# Side-chain swaps in an antibody Fv against an archaeal translational repressor

The target is the cytotoxic translational repressor of an archaeal toxin-antitoxin stability system.

Target sequence: MFSVSLHPDVVKFLDRLAEPDRKRCVDVLKKLKEDPFTPRSGVDIKKLKGEKRVMYRLRIGDYRFEYFVEGNSVYVVEAFKRSRGYRK

Starting Fv, with heavy (HC) and light (LC) chains each numbered sequentially: VH: QVQLVQSGAEVKKPGASVKVSCKGSGYSFRYFDIHWVRQAPGQRLEWIGEIYPSKGKTYYNQKFKGRVTLTVDISASTAYMELSSLRSEDTAVYYCARADMNTLTGGGLGVWGQGTLVTVSS VL: DVVMTQSPLSLPVTPGEPASISCRSSQSLVGGLDGSALNWYLQKPGQSPQLLIYGASNRASGVPDRFSGSGSGTDFTLKISRVEAEDVGVYYCMQDKHYPHTFGQGTKVEIK

A model of the two together, with the target as the first chain:
């Protein structure tokens, strides 16, 4: 199994979420421990086209978490809510 | 293996500036915070600030109020701490340290440089 | 600034005996994903600090079982179940929840 580690900014992002959303995000993030590579039911993973290192994005409803894998560790380094509001 | 190697000891006069380097190796430098901590002779450890290389985001201890600047050179995997307007009280060993990322259960400063002695004397 | 208060500041020990160090925070350290943002470091003579405990109770990689951390919120304890000669040095607690991050005064553990 892989370890899942969060950058402090990701932890702060999670701490600002309403409790149901925070629990949902934490529960899905924990599923990366089994397989951080393969998209599957309830685990919406997209491999990102990166510059020099392979990055992944986990989608959870309106939330996005970006991570990379080094050895047996998943490092979640960015979290954001998808852009809201109208745009052309 | 994860390693932080710092630049050598410095002797400075009051009013000068010093810039200490911290070269990381064995890990993805861009994505781990680098903290700076100093220790004056016989004193406790004192946190100076931190920088997230990926975004250049910094936090500073207000005690150093505008005298400290943290920067990175990602292509060289190197962090820098610059301290200006030096005083004799700034004589200390200066450490860089890499923060482990918070796991779902927490983290800390898991890797430390060897320290850089900065001596400020008139 | 969050004040971190260690007790005792000096702790002479006989090898094989237990040791206990207290750390108190002027503000709550509860936060993040369950736990307290409280870390313990050992600085052996002439060396850089080394991480012993993170998140109040988690041993860092390579740290022997004789070291354990406990507590939450504002009151924390580091215990060494059986002190060895190599355990001498200064022990620091550190909080990393609040800016600026702050250390305790240090507890000097030495063989008597």
């Amino acid at each position: 199994m892989f370890s899942v580690s969060l950058h402090p900014d990701v932890v702060k992002f999670l701490d600002r979420l309403a409790e149901p959303d925070r629990k949902r995000c934490v529960d899905v993030l924990k599923k990366l421990k089994e397989d951080p590579f393969t998209p599957r039911s309830g685990v919406d993973i997209k491999k990102l086209k990166g510059e020099k290192r392979v990055m992944y994005r986990l989608r959870i409803g309106d939330y996005r978490f970006e991570y990379f894998v080094e050895g047996n560790s998943v490092y979640v380094v960015e979290a954001f809510k998808r852009s809201r509001g109208y745009r052309k | 293996q994860v390693q932080l190697v710092q630049s050598g000891a410095e002797v400075k006069k009051p009013g000068a500036s010093v810039k200490v380097s911290c070269k990381g190796s064995g890990y993805s430098f861009r994505y781990f915070d680098i903290h700076w901590v100093r220790q004056a002779p016989g004193q406790r450890l004192e946190w100076i600030g931190e920088i997230y290389p990926s975004k250049g985001k910094t936090y500073y201890n207000q005690k150093f109020k505008g005298r400290v600047t943290l920067t990175v050179d990602i292509s060289a995997s190197t962090a820098y701490m610059e301290l200006s307007s030096l005083r004799s009280e700034d004589t200390a060993v200066y450490y860089c340290a890499r923060a482990d990322m918070n796991t779902l259960t927490g983290g800390g400063l898991g890797v430390w440089g060897q320290g850089t002695l900065v001596t400020v004397s008139s | 600034d969050v004040v971190m208060t260690q007790s005792p500041l000096s702790l002479p020990v006989t090898p094989g005996e237990p040791a206990s160090i207290s750390c108190r925070s002027s503000q709550s350290l509860v936060g993040g994903l369950d736990g307290s943002a409280l870390n313990w470091y050992l600085q052996k003579p002439g060396q850089s600090p080394q991480l012993l405990i993170y998140g109040a109770s988690n041993r860092a990689s390579g740290v022997p079982d004789r070291f354990s951390g406990s507590g939450s919120g504002t009151d924390f304890t580091l215990k060494i179940s059986r002190v060895e000669a190599e355990d001498v040095g200064v022990y620091y607690c550190m909080q990393d929840k609040h800016y600026p991050h702050t250390f305790g005064q240090g507890t000097k553990v030495e063989i008597k």

All structures and changes in binding are computed, and none is confirmed by measurement.

1. Methionine in place of HC Tyr31, threonine in place of HC Tyr52 and tyrosine in place of HC Met101 are expected to reduce affinity sharply. In the starting design, our parent, HC Tyr31 lies against target Arg53, Met55, Phe68 and Val77, while the other two meet target His7. A rigid ring may fit poorly where flexible HC Met101 spans target Ser5 to His7, Tyr75 and Val77, but the mutant has no reliable pose to check.

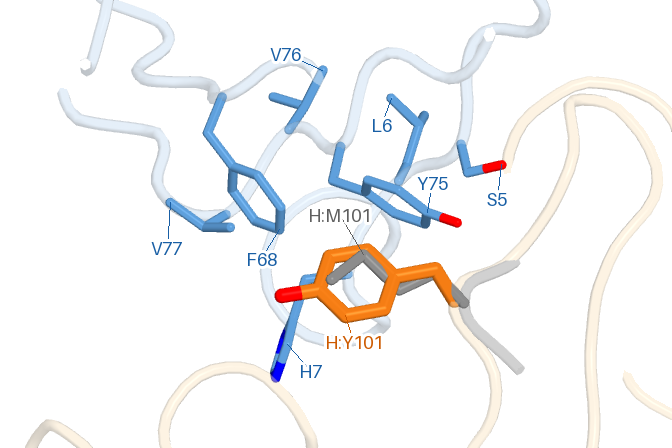
Tyrosine (new, orange) in place of HC Met101 (old, gray), with target residues including His7, Tyr75 and Val77 in blue. Only one of the repeated predictions is pictured each time, with dashes for its possible hydrogen bonds; the description keeps to bonds found in a majority of the models.

2. With tryptophan in place of HC Ser28, serine in place of HC Tyr52 and valine in place of HC Asn102, the mutant comes out behind in the prediction. Its placement is uncertain. The parent's small CDR-H1 serine hydrogen-bonds to target Arg53 and Glu70, an arrangement a bulky indole probably cannot reproduce.

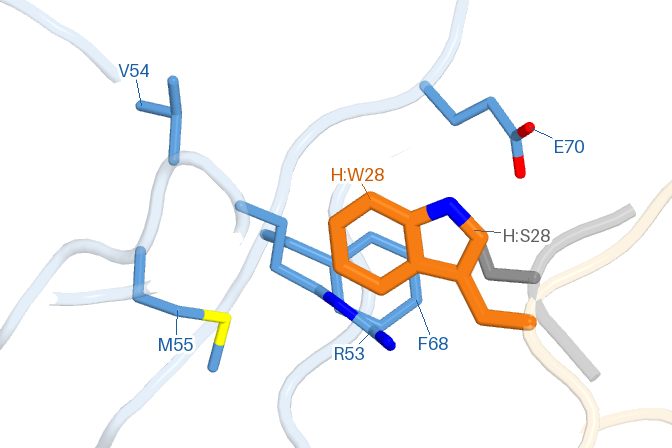
Tryptophan in place of HC Ser28, near target Arg53, Phe68 and Glu70.

3. Tyrosine in place of HC Phe32 and arginine in place of HC Thr103 lower predicted affinity greatly. Originally the phenylalanine rests on target Tyr75 and the threonine grazes target Val4 and Ser5. Added bulk or polarity may be unwelcome, though no dependable structure emerges.

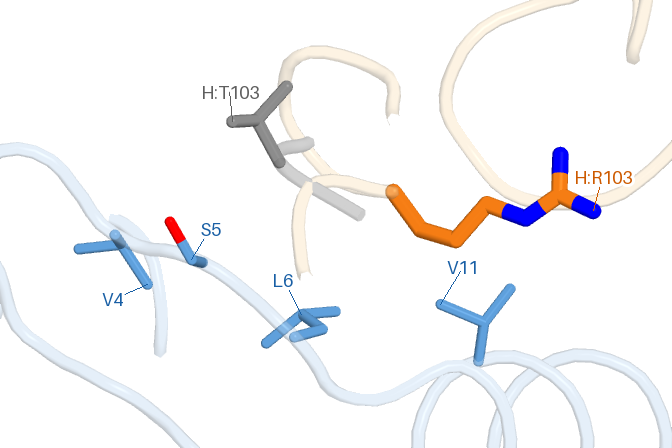
Arginine in place of HC Thr103, near target Val4, Ser5 and Leu6.

4. Arginine in place of HC Lys57, tyrosine in place of HC Leu104 and arginine in place of LC Ala37 are expected to enhance affinity. HC Arg57 keeps the salt bridge to target Asp9, HC Tyr104 still leans on target Lys30, and LC Arg37 just reaches target Val11. Elsewhere, HC Tyr52 gains a hydrogen bond to the backbone of target Val77. Small adjustments may be adding up, and this mutant becomes the parent.

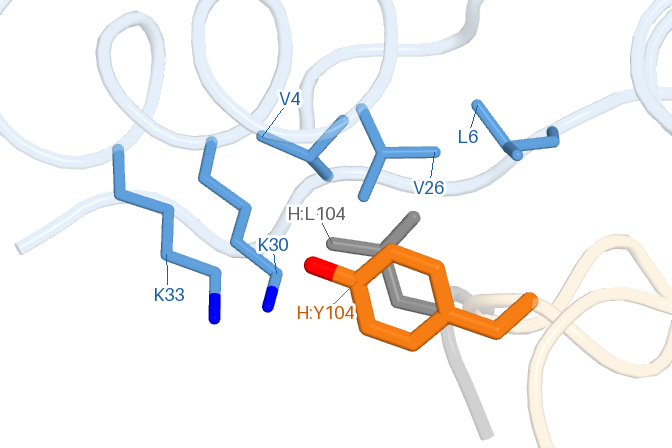
Tyrosine in place of HC Leu104, near target Val4, Val26 and Lys30.

5. A mutant with glutamate in place of HC Asp33, asparagine in place of LC Gly31 and phenylalanine in place of LC Leu33 falls far behind in the prediction. The longer acid loses the hydrogen bond to target His7 yet stays near target Asp9, plausibly leaving repulsion without compensation. The phenylalanine also lacks the leucine's contact with target Val26.

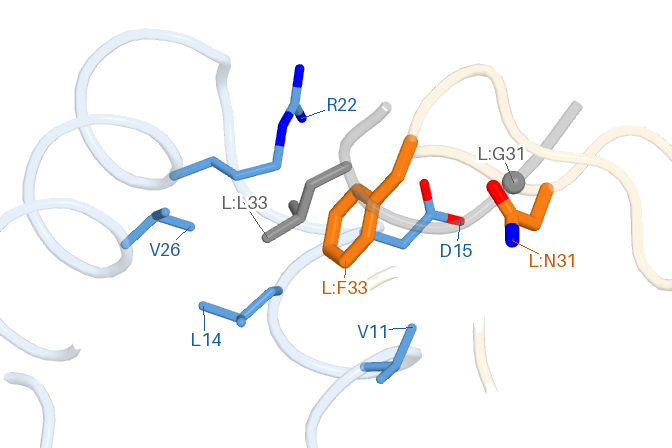
Phenylalanine in place of LC Leu33 and asparagine in place of LC Gly31, near target Leu14, Asp15 and Arg22.

6. Phenylalanine in place of both HC Tyr31 and HC Tyr52, with lysine in place of HC Glu50, is expected to reduce affinity. Both rings keep their packing, but the hydrogen bond to target Val77 goes, as does that from LC Tyr99 to target Lys12. The missing hydroxyls or the charge reversal could be responsible.

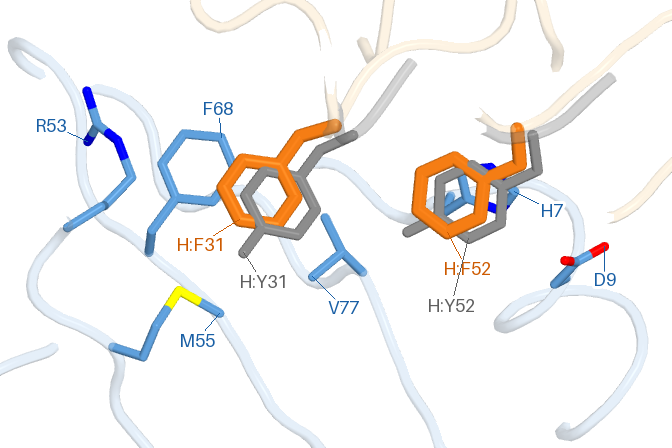
Phenylalanine in place of HC Tyr31 and HC Tyr52, near target His7, Phe68 and Val77.

7. With valine in place of HC Tyr31 and lysine in place of HC Asp33, predicted affinity drops steeply. A positive charge near target Asp9 looks attractive, but the swaps remove a hydrogen-bond partner of target His7 and a broadly packed ring. The mutant cannot be placed reliably, so the cause stays open.

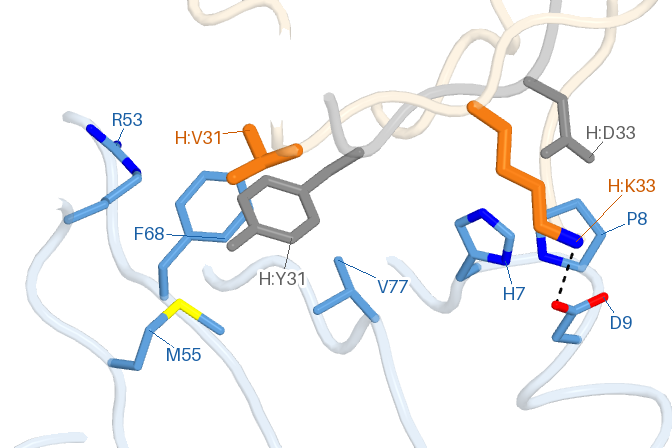
Valine in place of HC Tyr31 and lysine in place of HC Asp33, near target His7, Asp9 and Phe68.

8. Asparagine in place of HC Tyr52, valine in place of HC Thr103 and leucine in place of LC Arg37 come out behind in the prediction. The asparagine hydrogen-bonds to target Asp9 but gives up target His7 and Val77, and HC Tyr104 leaves target Lys30. New contacts, including the leucine's with target Val11, apparently do not compensate.

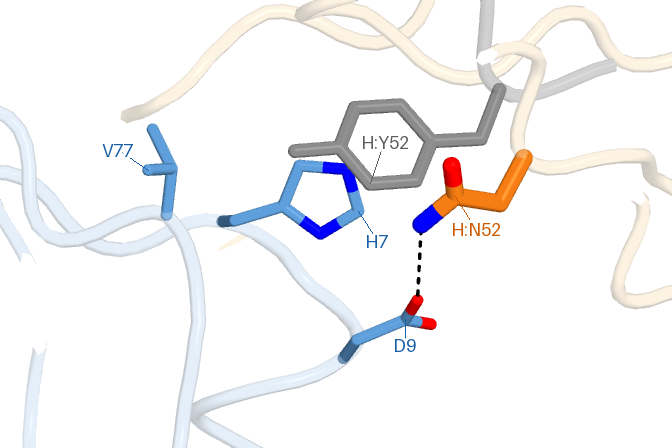
Asparagine in place of HC Tyr52, near target His7, Asp9 and Val77.

9. Tyrosine in place of HC Asp33, leucine in place of HC Tyr52 and lysine in place of HC Arg57 are expected to reduce affinity greatly. The salt bridge to target Asp9 survives, and the new tyrosine also bonds to that residue. However, the old side chains' hydrogen bonds to target His7 and Val77 disappear, suggesting that polar contacts here are not interchangeable.

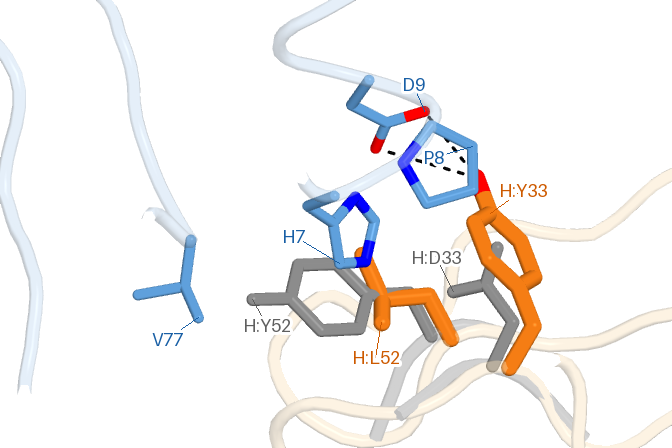
Tyrosine in place of HC Asp33 and leucine in place of HC Tyr52, near target His7, Asp9 and Val77.

10. Asparagine in place of HC Tyr31 and lysine in place of HC Tyr104 leave the mutant far behind in the prediction. Its binding mode is unresolved. A small amide probably covers target Met55 and Phe68 poorly, and the lysine could repel target Lys30.

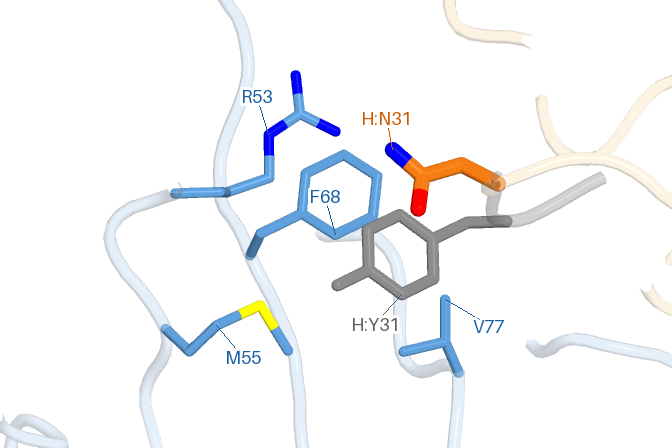
Asparagine in place of HC Tyr31, near target Met55, Phe68 and Val77.

11. For glutamate in place of HC Tyr52, serine in place of LC Gly31 and phenylalanine in place of LC Tyr99, a large loss of affinity is expected. The swaps remove a ring from target His7 and a hydroxyl from target Lys12. Repulsion between the glutamate and target Asp9 is also possible, but the modelled complex is too uncertain to tell.

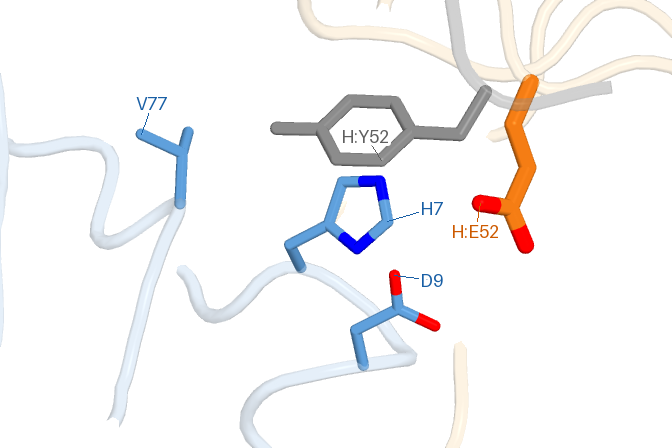
Glutamate in place of HC Tyr52, near target His7, Asp9 and Val77.

12. Proline in place of HC Tyr31, leucine in place of HC Met101 and threonine in place of LC Tyr99 come out far behind in the prediction. No trustworthy pose results. Proline may distort CDR-H1, and branched leucine may not follow the methionine's path between target His7 and Tyr75.

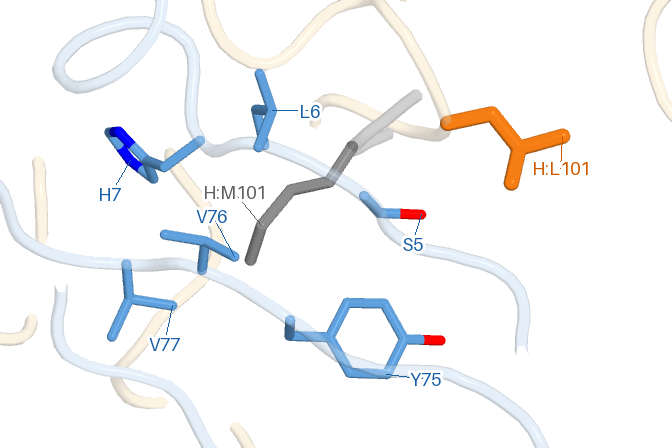
Leucine in place of HC Met101, overlaid on the parent's pose near target His7, Tyr75 and Val77.

13. With aspartate in place of HC Asn102, serine in place of LC Gly31 and alanine in place of LC Arg37, affinity is expected to fall sharply. The parent's residues only brush target Ser5, Leu6, Asp15 and Val11, and the mutant's orientation is unclear, so contacts do not explain this result.

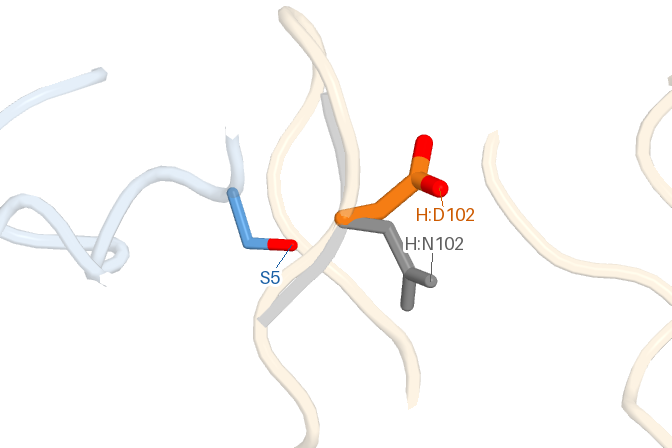
Aspartate in place of HC Asn102, near target Ser5.

14. Methionine in place of HC Phe32, phenylalanine in place of HC Tyr59 and alanine in place of LC Gly32 put the mutant behind in the prediction. The alanine adds packing against target Leu14, Asp15 and Arg22, but the methionine fails to hold target Tyr75. Losing that aromatic contact may outweigh the gain.

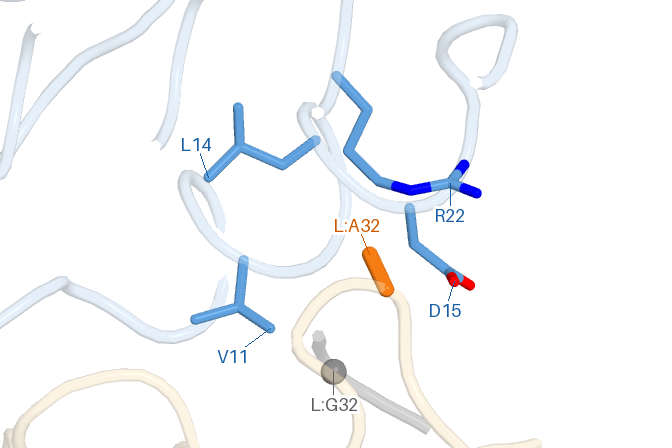
Alanine in place of LC Gly32, near target Leu14, Asp15 and Arg22.

15. Histidine in place of HC Tyr31, with leucine in place of both HC Arg57 and LC Tyr99, is expected to reduce affinity markedly. Leucine can supply neither the salt bridge to target Asp9 nor the hydrogen bond to target Lys12, and histidine offers target Phe68 a smaller, more polar ring. Without a settled pose, these remain possible causes only.

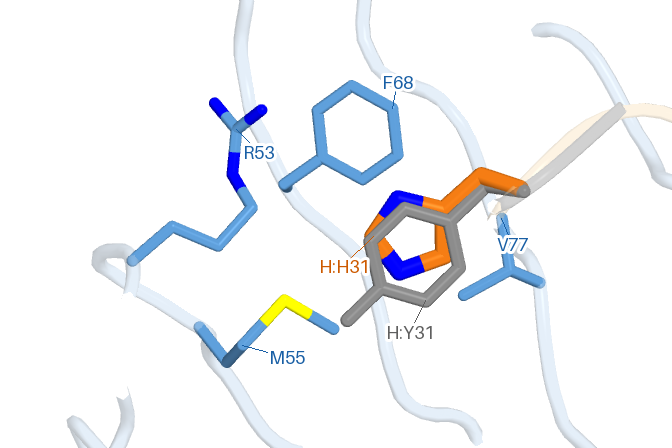
Histidine in place of HC Tyr31, overlaid on the parent's pose near target Met55, Phe68 and Val77.

16. Asparagine in place of HC Thr103 and histidine in place of HC Gly107 come out far ahead in the prediction. Where the CDR-H3 glycine makes no lasting contact, histidine hydrogen-bonds to the backbone of target Leu6 and sits against target Pro8. The asparagine remains peripheral. The new contacts offer a plausible explanation, though neither swap is tested alone, and both pass into the new parent.

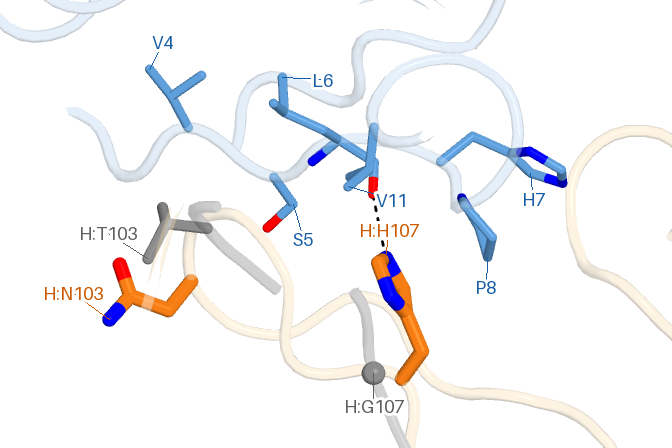
Asparagine in place of HC Thr103 and histidine in place of HC Gly107, near target Ser5, Leu6 and Pro8.

17. Leucine in place of HC Ala99, glutamine in place of HC Asn102 and serine in place of LC Asp34 are expected to enhance affinity. Unlike the alanine, the leucine reaches the nonpolar ring of target Pro8, while the glutamine and serine only skim the target. HC Tyr104 gains a main-chain hydrogen bond with target Val4. HC Tyr52 loses its bond to target Val77, which therefore seems dispensable. These swaps are kept.

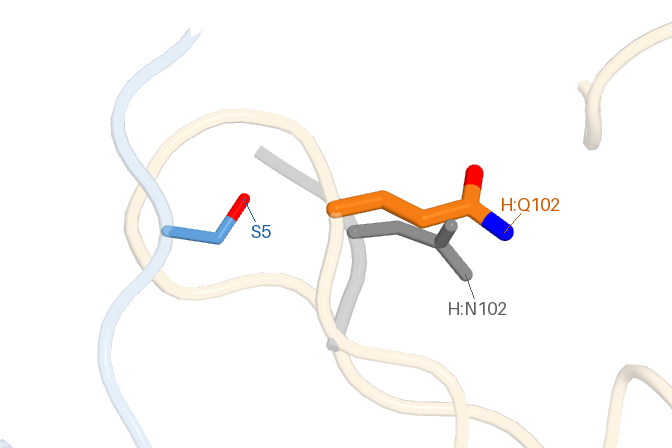
Glutamine in place of HC Asn102, near target Ser5.

The best design combines the swaps of mutants 4, 16 and 17 and comes out far ahead of the start in the prediction, with a confidently modelled interface.

Final Fv: VH: QVQLVQSGAEVKKPGASVKVSCKGSGYSFRYFDIHWVRQAPGQRLEWIGEIYPSKGRTYYNQKFKGRVTLTVDISASTAYMELSSLRSEDTAVYYCARLDMQNYTGHGLGVWGQGTLVTVSS VL: DVVMTQSPLSLPVTPGEPASISCRSSQSLVGGLSGSRLNWYLQKPGQSPQLLIYGASNRASGVPDRFSGSGSGTDFTLKISRVEAEDVGVYYCMQDKHYPHTFGQGTKVEIK

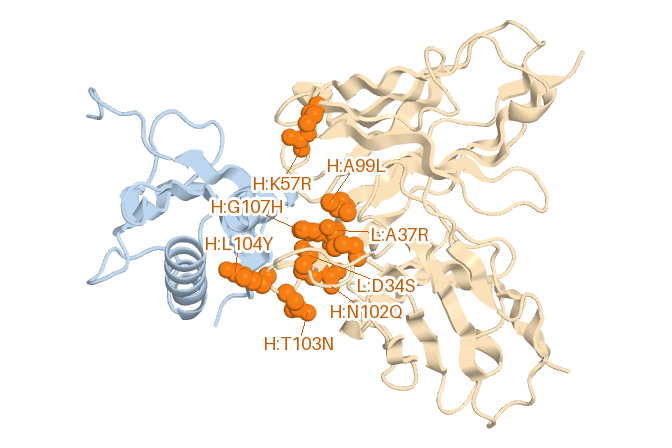
The final complex, with the target pale blue, the binder pale orange and side chains changed from the start as orange spheres.

The predictions favor a binder whose CDR-H3 follows target Val4 to Pro8. That means flexible HC Met101 against target His7 and Tyr75, HC Tyr104 pairing with the target backbone while packing against target Val26 and Lys30, and nonpolar HC Leu99 with hydrogen-bonding HC His107 around target Pro8. They also favor aromatic rings at HC Tyr31, HC Phe32 and HC Tyr52, small polar HC Ser28, short acidic HC Asp33 at target His7, basic HC Lys55 and HC Arg57 at target Asp9, and aliphatic LC Leu33 against target Leu14.

They disfavor replacing those rings, lengthening HC Asp33, or trading established contacts for new ones. Because every mutant combines swaps, these preferences for individual positions remain inferences.